Reading the interface between a minibinder and Ptr2

Our target is the archaeal HTH-type transcriptional regulator Ptr2: MIDEKDLKILEILRENARIPLTDIAEKLGVSESMIRKRVKSLENEGVIKRYTVVVDPAKLGYNSVSFVGLDVEPTHFLDVAIKMTEFPEVKFVATSTGDHMIMTEIWLKDGRALGSFIAEKIGGLEGVQRVCPAVIMEKLKDSCG

Our starting design is a 91-residue minibinder: SQLVILQEFLTLNLRAVYRNPGYYEQALAFIAEFVEIQKRGDLRGLRSLERRANAAVRREARKAGKMEVHRDFKAGNARIVAKLEREIRAQ

The two are predicted to dock like this:
């Protein structure tokens, strides 16, 4: 059962996962031993799924970061959804209700690369009915996870 | 709406396949059947599909030792079936 201390630990870790456990303990006024036990429990129970880094795509040379929505024939949906997760350029794949069945985020060098990816990689997938790209101009908040 | 309900069924099956790849081929067949049931408003076919999909997921989950996949699928399937039944009856 997740309690208020667990939620506070998660909030702290979501801001900085490299924070020493002793600093978490100090912030929450509890022992380091208790923090260590709670963090291990959160990991073992799958509440903490993994640790990762949030990067600035532009500083890695990705100058085309886009949301790309896909409309897919229902009988090809599983294959397309799974295939989209296999492209390293595709950083996020979700199923959704609304205008598109599959929503993705794709990181590429530039607009030419985006056009080629859509035409060649996505266009090669059977059952894709429509591809709706929206180039991200700026992410104002990026704390999903 | 019927599109939202379809999207929910697609997502339910994708989740089950991700957790247990052995269900993949049967998921394709049930998705195709769901589309036809939705077009025809076939309430009896919908009930039959619910039972058969739940059974197929259960068999594959048992083989893989992943019975939580069956529990979660059955609960989600019941919600989706109830939504589609309401829409068919409202026509």
């Amino acid at each position: 059962m997740i309690d208020e201390k667990d939620l506070k630990i998660l909030e702290i870790l979501r801001e900085n996962a490299r924070i020493p456990l002793t600093d978490i303990a100090e912030k929450l006024g509890v022992s380091e031993s208790m923090i260590r036990k709670r963090v291990k429990s959160l990991e073992n129970e799958g509440v903490i799924k993994r640790y990762t880094v949030v990067v600035d795509p532009a500083k890695l040379g990705y100058n085309s970061v886009s949301f790309v929505g896909l409309d897919v024939e229902p009988t090809h949906f599983l294959d397309v959804a799974i295939k989209m997760t296999e492209f390293p350029e595709v950083k996020f794949v979700a199923t959704s209700t609304g205008d598109h069945m599959i929503m993705t985020e794709i990181w590429l060098k530039d607009g030419r690369a985006l056009g080629s990816f859509i035409a060649e990689k996505i266009g090669g997938l059977e059952g894709v009915q429509r591809v709706c790209p929206a180039v991200i101009m700026e992410k104002l908040k990026d704390s999903c996870g | 709406s019927q599109l939202v309900i379809l999207q929910e069924f697609l997502t339910l099956n994708l989740r089950a396949v991700y957790r247990n790849p052995g269900y993949y081929e049967q998921a394709l067949a049930f998705i195709a059947e769901f589309v036809e049931i939705q077009k025809r408003g076939d309430l009896r076919g919908l009930r039959s599909l619910e039972r058969r999909a739940n059974a197929a997921v259960r068999r594959e989950a048992r083989k893989a030792g992943k019975m939580e996949v069956h529990r979660d699928f059955k609960a989600g399937n019941a919600r989706i079936v109830a939504k589609l039944e309401r829409e068919i009856r409202a026509q």

The site on Ptr2 combines a helical surface, including P74, F77, L78, D79, A81 and I82, with strand residues T95 and M101 and loop residues S96 and T97. The binder faces it with its first two helices. All structures and outcomes here are computed, and none is measured. Each round mutates the working design, meaning the best variant so far, and is compared with it.

Is A32G tolerated without loss of affinity? Yes, predicted affinity is about unchanged. A32, on the binder's second helix, only grazes target T75, and glycine makes no lasting contact. Elsewhere, binder Q7 shifts its hydrogen bonding from the backbone of target G98 to that of S96 and M101, and replaces binder L10 against M101. The alanine methyl seems to matter little, and the starting design stays.

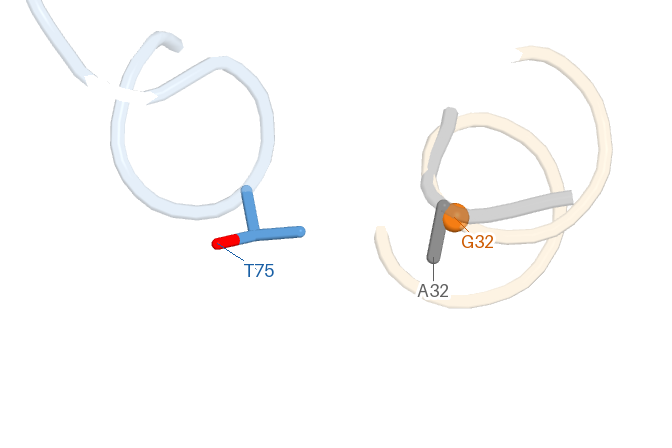
A32G beside target T75, with the old side chain in gray, the new one in orange and target residues in blue. Only one of the repeated predictions is pictured each time, with dashes for its possible hydrogen bonds; the description keeps to bonds found in a majority of the models.

Should L28Y be considered a gain-of-binding variant? No, it is predicted to lose binding. Binder L28, also on the second helix, rests against target L78, one leucine meeting another. With tyrosine, the binder cannot be placed reliably on the target. The rigid ring may fit poorly here, though we have no new contacts to confirm that. We keep the leucine.

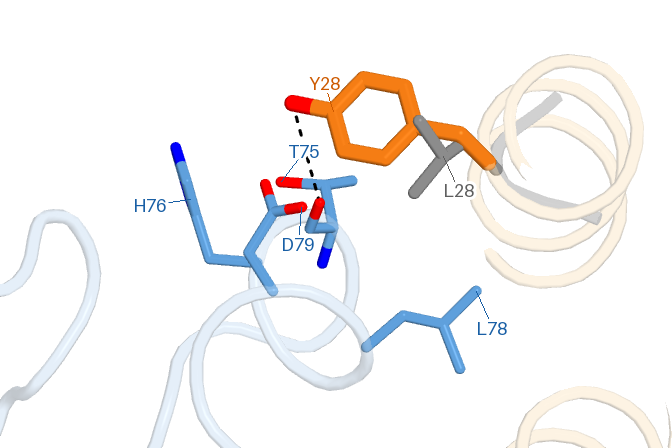
L28Y with target T75, H76, L78 and D79.

Is the variant combining L14K and Y18Q a poorer binder than the working design? Yes, it is computed to be poorer. On the binder's first helix, L14 nestles among target F77, L78, A81 and I82, while Y18 hydrogen-bonds to target T85. The variant has no dependable binding mode. Burying a charge in that hydrophobic patch is a likely cause, but this round cannot separate the mutations. Neither is kept.

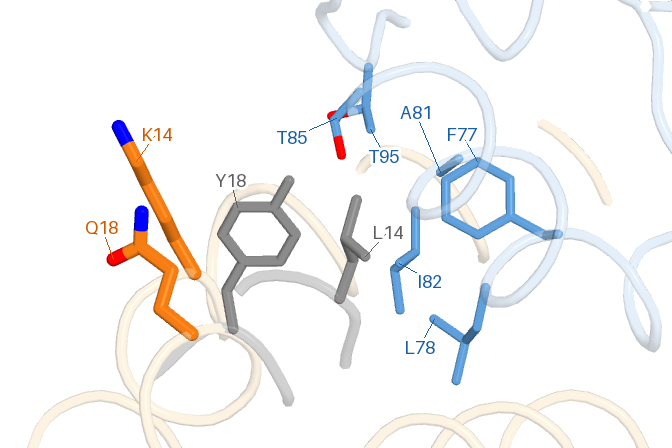
L14K and Y18Q laid onto the earlier design's pose, with target F77, L78, A81, I82, T85 and T95.

If L3R were the only difference from the working design, would binding remain the same? No, predicted binding increases greatly. Near the start of the first helix, L3 only brushes target M101, whereas arginine hydrogen-bonds to the backbone of target G98 and D99. Its long side chain, tipped with hydrogen-bond donors, plausibly suits exposed carbonyl groups. Binder Q7 also switches to the backbone of target S96 and M101, although a similar switch accompanied A32G without benefit. L3R enters the working design.

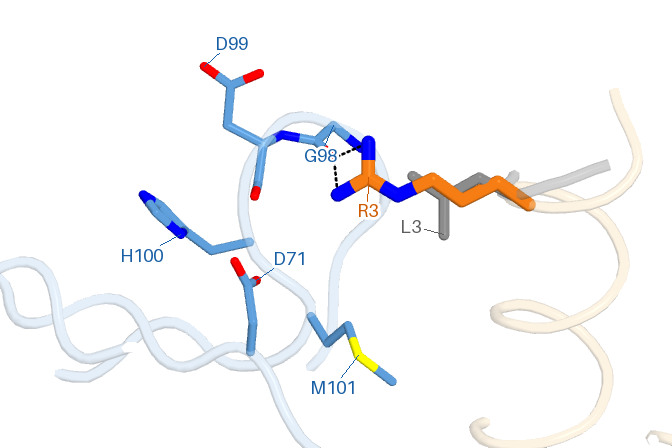
L3R with target D71, G98, D99, H100 and M101.

Would V17W bind more weakly than the working design, or more strongly? Much more weakly, the prediction says. V17, on the first helix, lies at the fringe of target L78 and I82, and the tryptophan variant finds no convincing placement. A light contact need not mean spare room, and the large indole may crowd the interface. Valine stays.

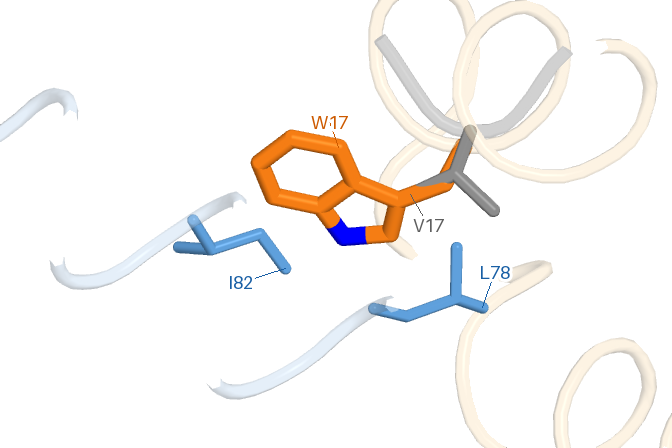
V17W beside target L78 and I82.

Is T11Q tolerated without loss of affinity? No, predicted affinity falls sharply. T11, midway along the first helix, both touches and hydrogen-bonds to target T95. Glutamine can form hydrogen bonds too, yet no reliable complex emerges. Its polar group sits farther from the backbone and may overshoot a partner that threonine reaches comfortably. We set it aside.

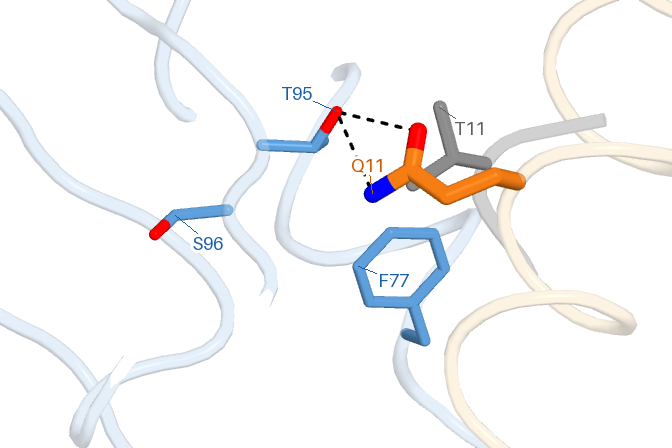
T11Q with target F77, T95 and S96.

Should we count I31W as a gain-of-binding variant? No, the modelled loss of binding is large. From the second helix, I31 lies against target P74 and L78. Tryptophan is also hydrophobic, but it leaves the binder's position uncertain, which suggests that size and shape matter on this surface. The working design keeps I31.

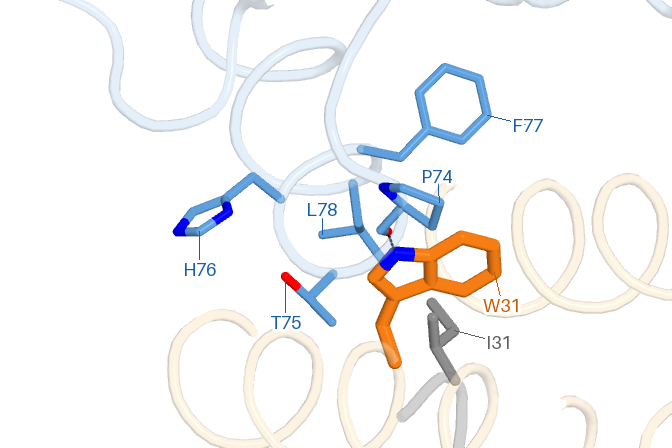
I31W alongside target P74, T75, H76, F77 and L78.

Is T11K a poorer binder than the working design? Yes, it is expected to be far poorer. Threonine's close fit to target T95 gives way to no trustworthy arrangement. Lysine is charged and glutamine neutral, so their common failure may reflect their length, or the missing threonine hydroxyl, more than charge. T11 remains.

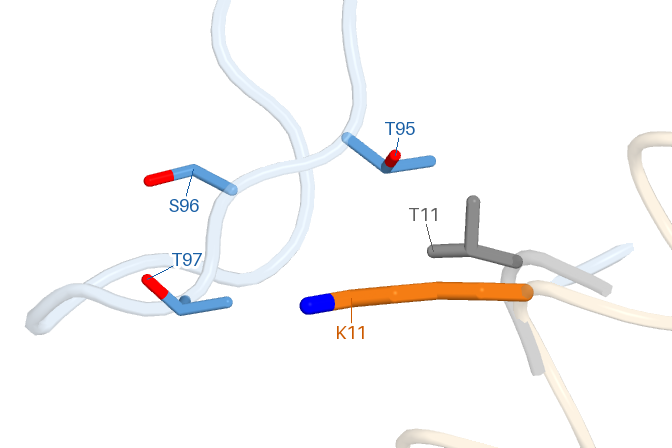
T11K near target T95, S96 and T97.

If T11R and Y24F were the only differences, would binding remain the same? No, computed binding decreases steeply. In the working design, T11 bonds to target T95, while Y24, on the second helix, leans on target L78 and hydrogen-bonds to D79. The variant has no well-defined interface. Arginine at position 11 fits the pattern of the other long side chains, but we cannot tell here what Y24F contributes. The pair is dropped.

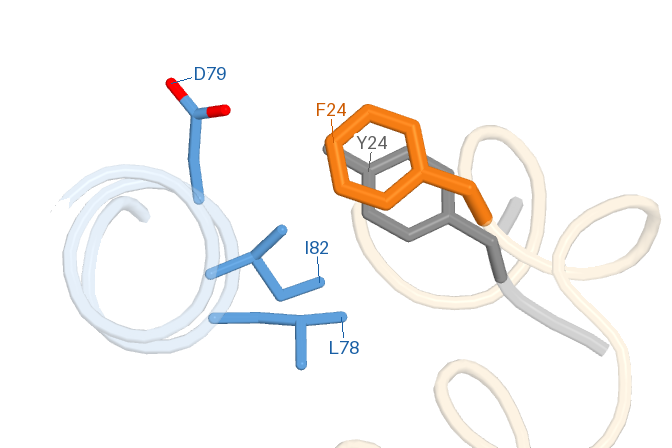
Y24F with target L78, D79 and I82.

Would Q7N together with T11L bind more weakly, or more strongly? Far more weakly, by prediction. Q7, on the first helix, lies along target S96, T97 and M101 and hydrogen-bonds to the backbone of S96 and M101. Asparagine may be too short to do the same, and leucine at position 11 has no hydroxyl for target T95. With no reliable complex to inspect, either or both could be responsible. Neither goes forward.

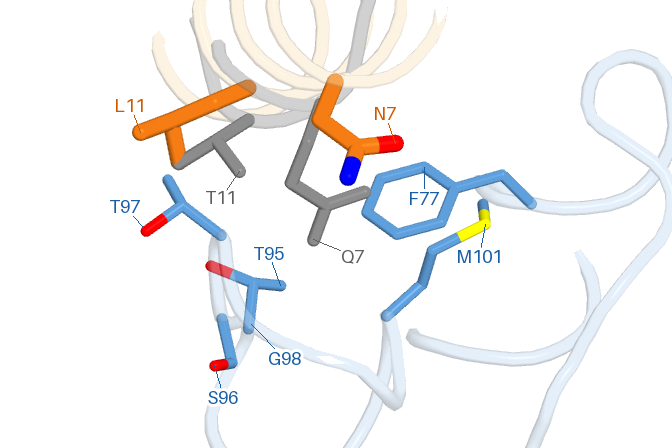
Q7N and T11L with target F77, T95, S96, T97, G98 and M101.

Is L28K tolerated without loss of affinity? Yes, and predicted affinity even improves. Where leucine rests on target L78, lysine only skims L78 and D79, so the contacts alone do not explain the gain. A positive charge near the acidic D79 may help, since electrostatic attraction needs no tight packing. L28K joins L3R in the working design.

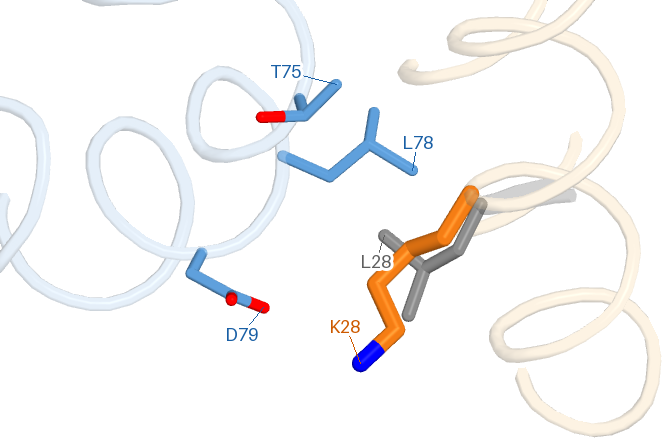
L28K with target T75, L78 and D79.

Should L10W be considered a gain-of-binding variant? No, it is predicted to lose binding heavily. L10, on the first helix, sits against target P74 and F77. An aromatic ring might seem a natural partner for both, but the variant has no credible docked position. The space probably suits leucine and cannot take an indole, and we retain L10.

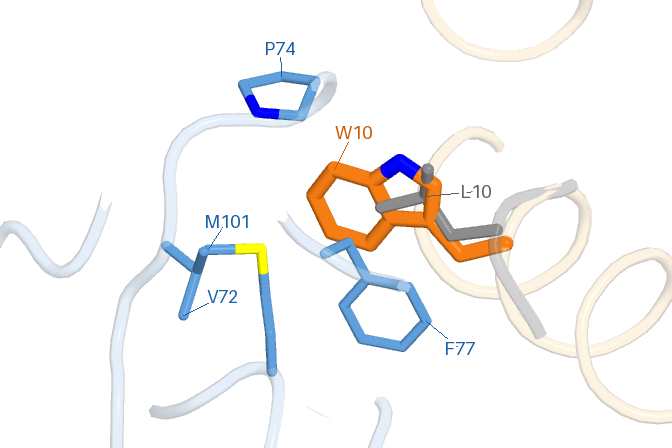
L10W among target V72, P74, F77 and M101.

Is A27G a poorer binder than the working design? No, the two are modelled as roughly equivalent. Alanine and glycine at this second-helix position both make only glancing contact with target L78, so there is apparently little to lose. The working design is unchanged.

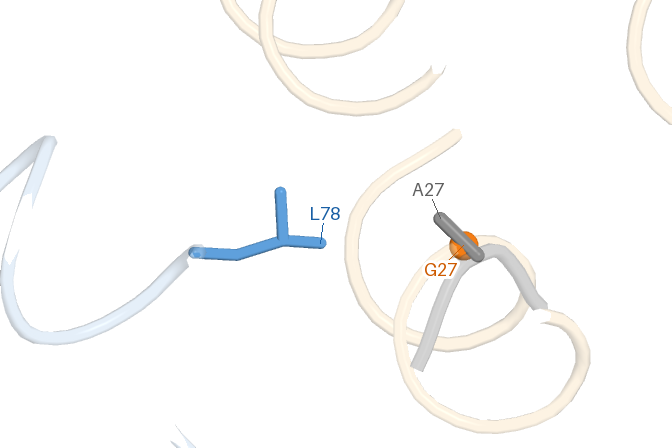
A27G beside target L78.

If K28R and I31R were the only differences, would binding remain the same? No, it is expected to drop a long way. K28 hovers near target L78 and D79, I31 covers target P74 and L78, and the double mutant cannot be positioned with confidence. K28R preserves a charge while I31R brings one onto a hydrophobic surface, making I31R the likelier cause, though neither is tested alone. Both are left behind.

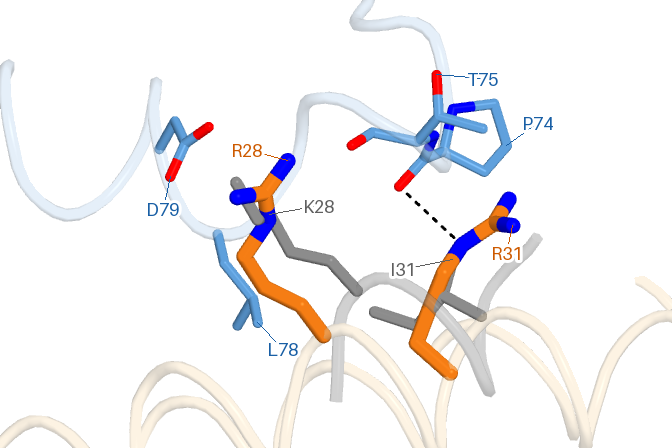
K28R and I31R with target P74, T75, L78 and D79.

Would K28M bind more weakly than the working design, or more strongly? Much more weakly, according to the prediction. Methionine skims target L78 and D79 just as lysine does, but it has no charge, and binder I31 loses its packing against target P74. Either difference could matter. Lysine now outranks both leucine and methionine here, which is consistent with an attraction to D79, and it stays.

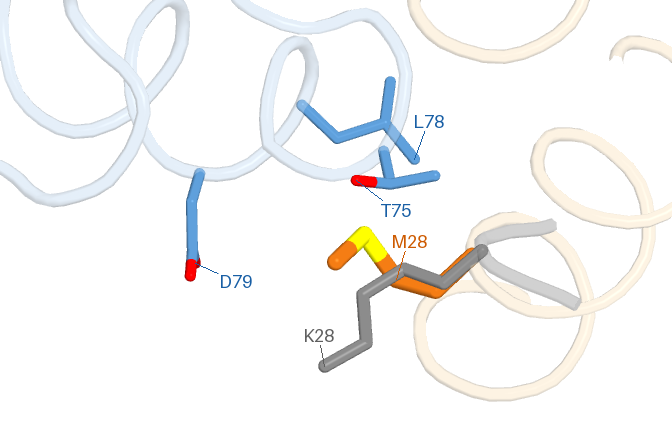
K28M with target T75, L78 and D79.

Are Y18R and Y24F tolerated together without loss of affinity? Yes, and predicted affinity improves greatly. Binder Y18 by now only brushes target T85, and arginine there finds no stable partner. At position 24, tyrosine touches and hydrogen-bonds to target D79, while phenylalanine gives up that bond and settles across L78, D79 and I82. Broader hydrophobic packing is a plausible explanation, but neither mutation is isolated, so the credit belongs to the pair. Both are carried forward.

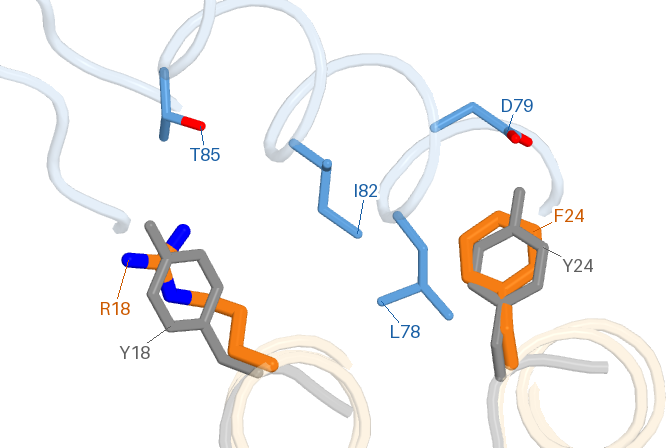
Y18R and Y24F with target L78, D79, I82 and T85.

The best design of the series carries L3R, Y18R, Y24F and L28K. It ranks far above the start and has a confidently predicted interface, in which binder K28 forms a salt bridge with target D79. Its sequence is: SQRVILQEFLTLNLRAVRRNPGYFEQAKAFIAEFVEIQKRGDLRGLRSLERRANAAVRREARKAGKMEVHRDFKAGNARIVAKLEREIRAQ

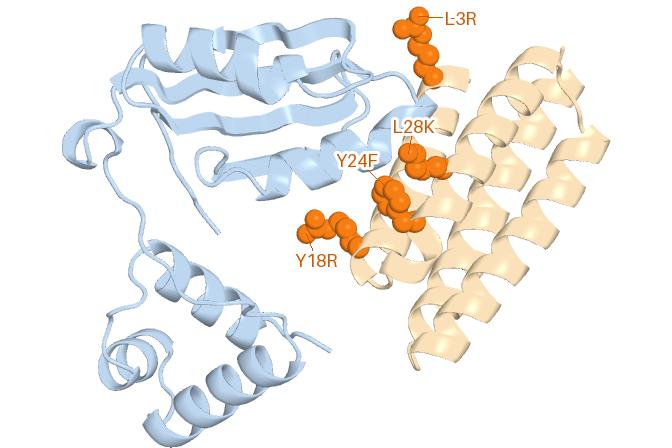
The whole final complex, with the target in pale blue, the binder in pale orange and side chains that differ from the start as orange spheres.

So what does Ptr2 want from a binder? Over its helical surface, the predictions favor hydrophobic side chains of fitting size. Binder L10 meets target F77, binder L14 sits among target F77, L78, A81 and I82, and binder I31 and V35 cover target P74. Phenylalanine at binder position 24, favored together with R18, extends this cover across target L78 and I82. Beside it, lysine is the preferred residue tried at position 28, facing target D79.

Along the strands and loop, the predictions favor polar groups with suitable reach: binder T11 for target T95, and probably binder Q7 for the backbone of target S96 and M101, with binder V4 resting on target T97. Arginine is strongly favored over leucine at binder position 3, although its backbone hydrogen bonds are not among the final model's steady contacts.

The predictions disfavor tryptophan at binder positions 10, 17 and 31, tyrosine or methionine at 28, and every variant tried that replaces T11. Charges at positions 14 and 31 also look best avoided, though that evidence comes only from paired mutations.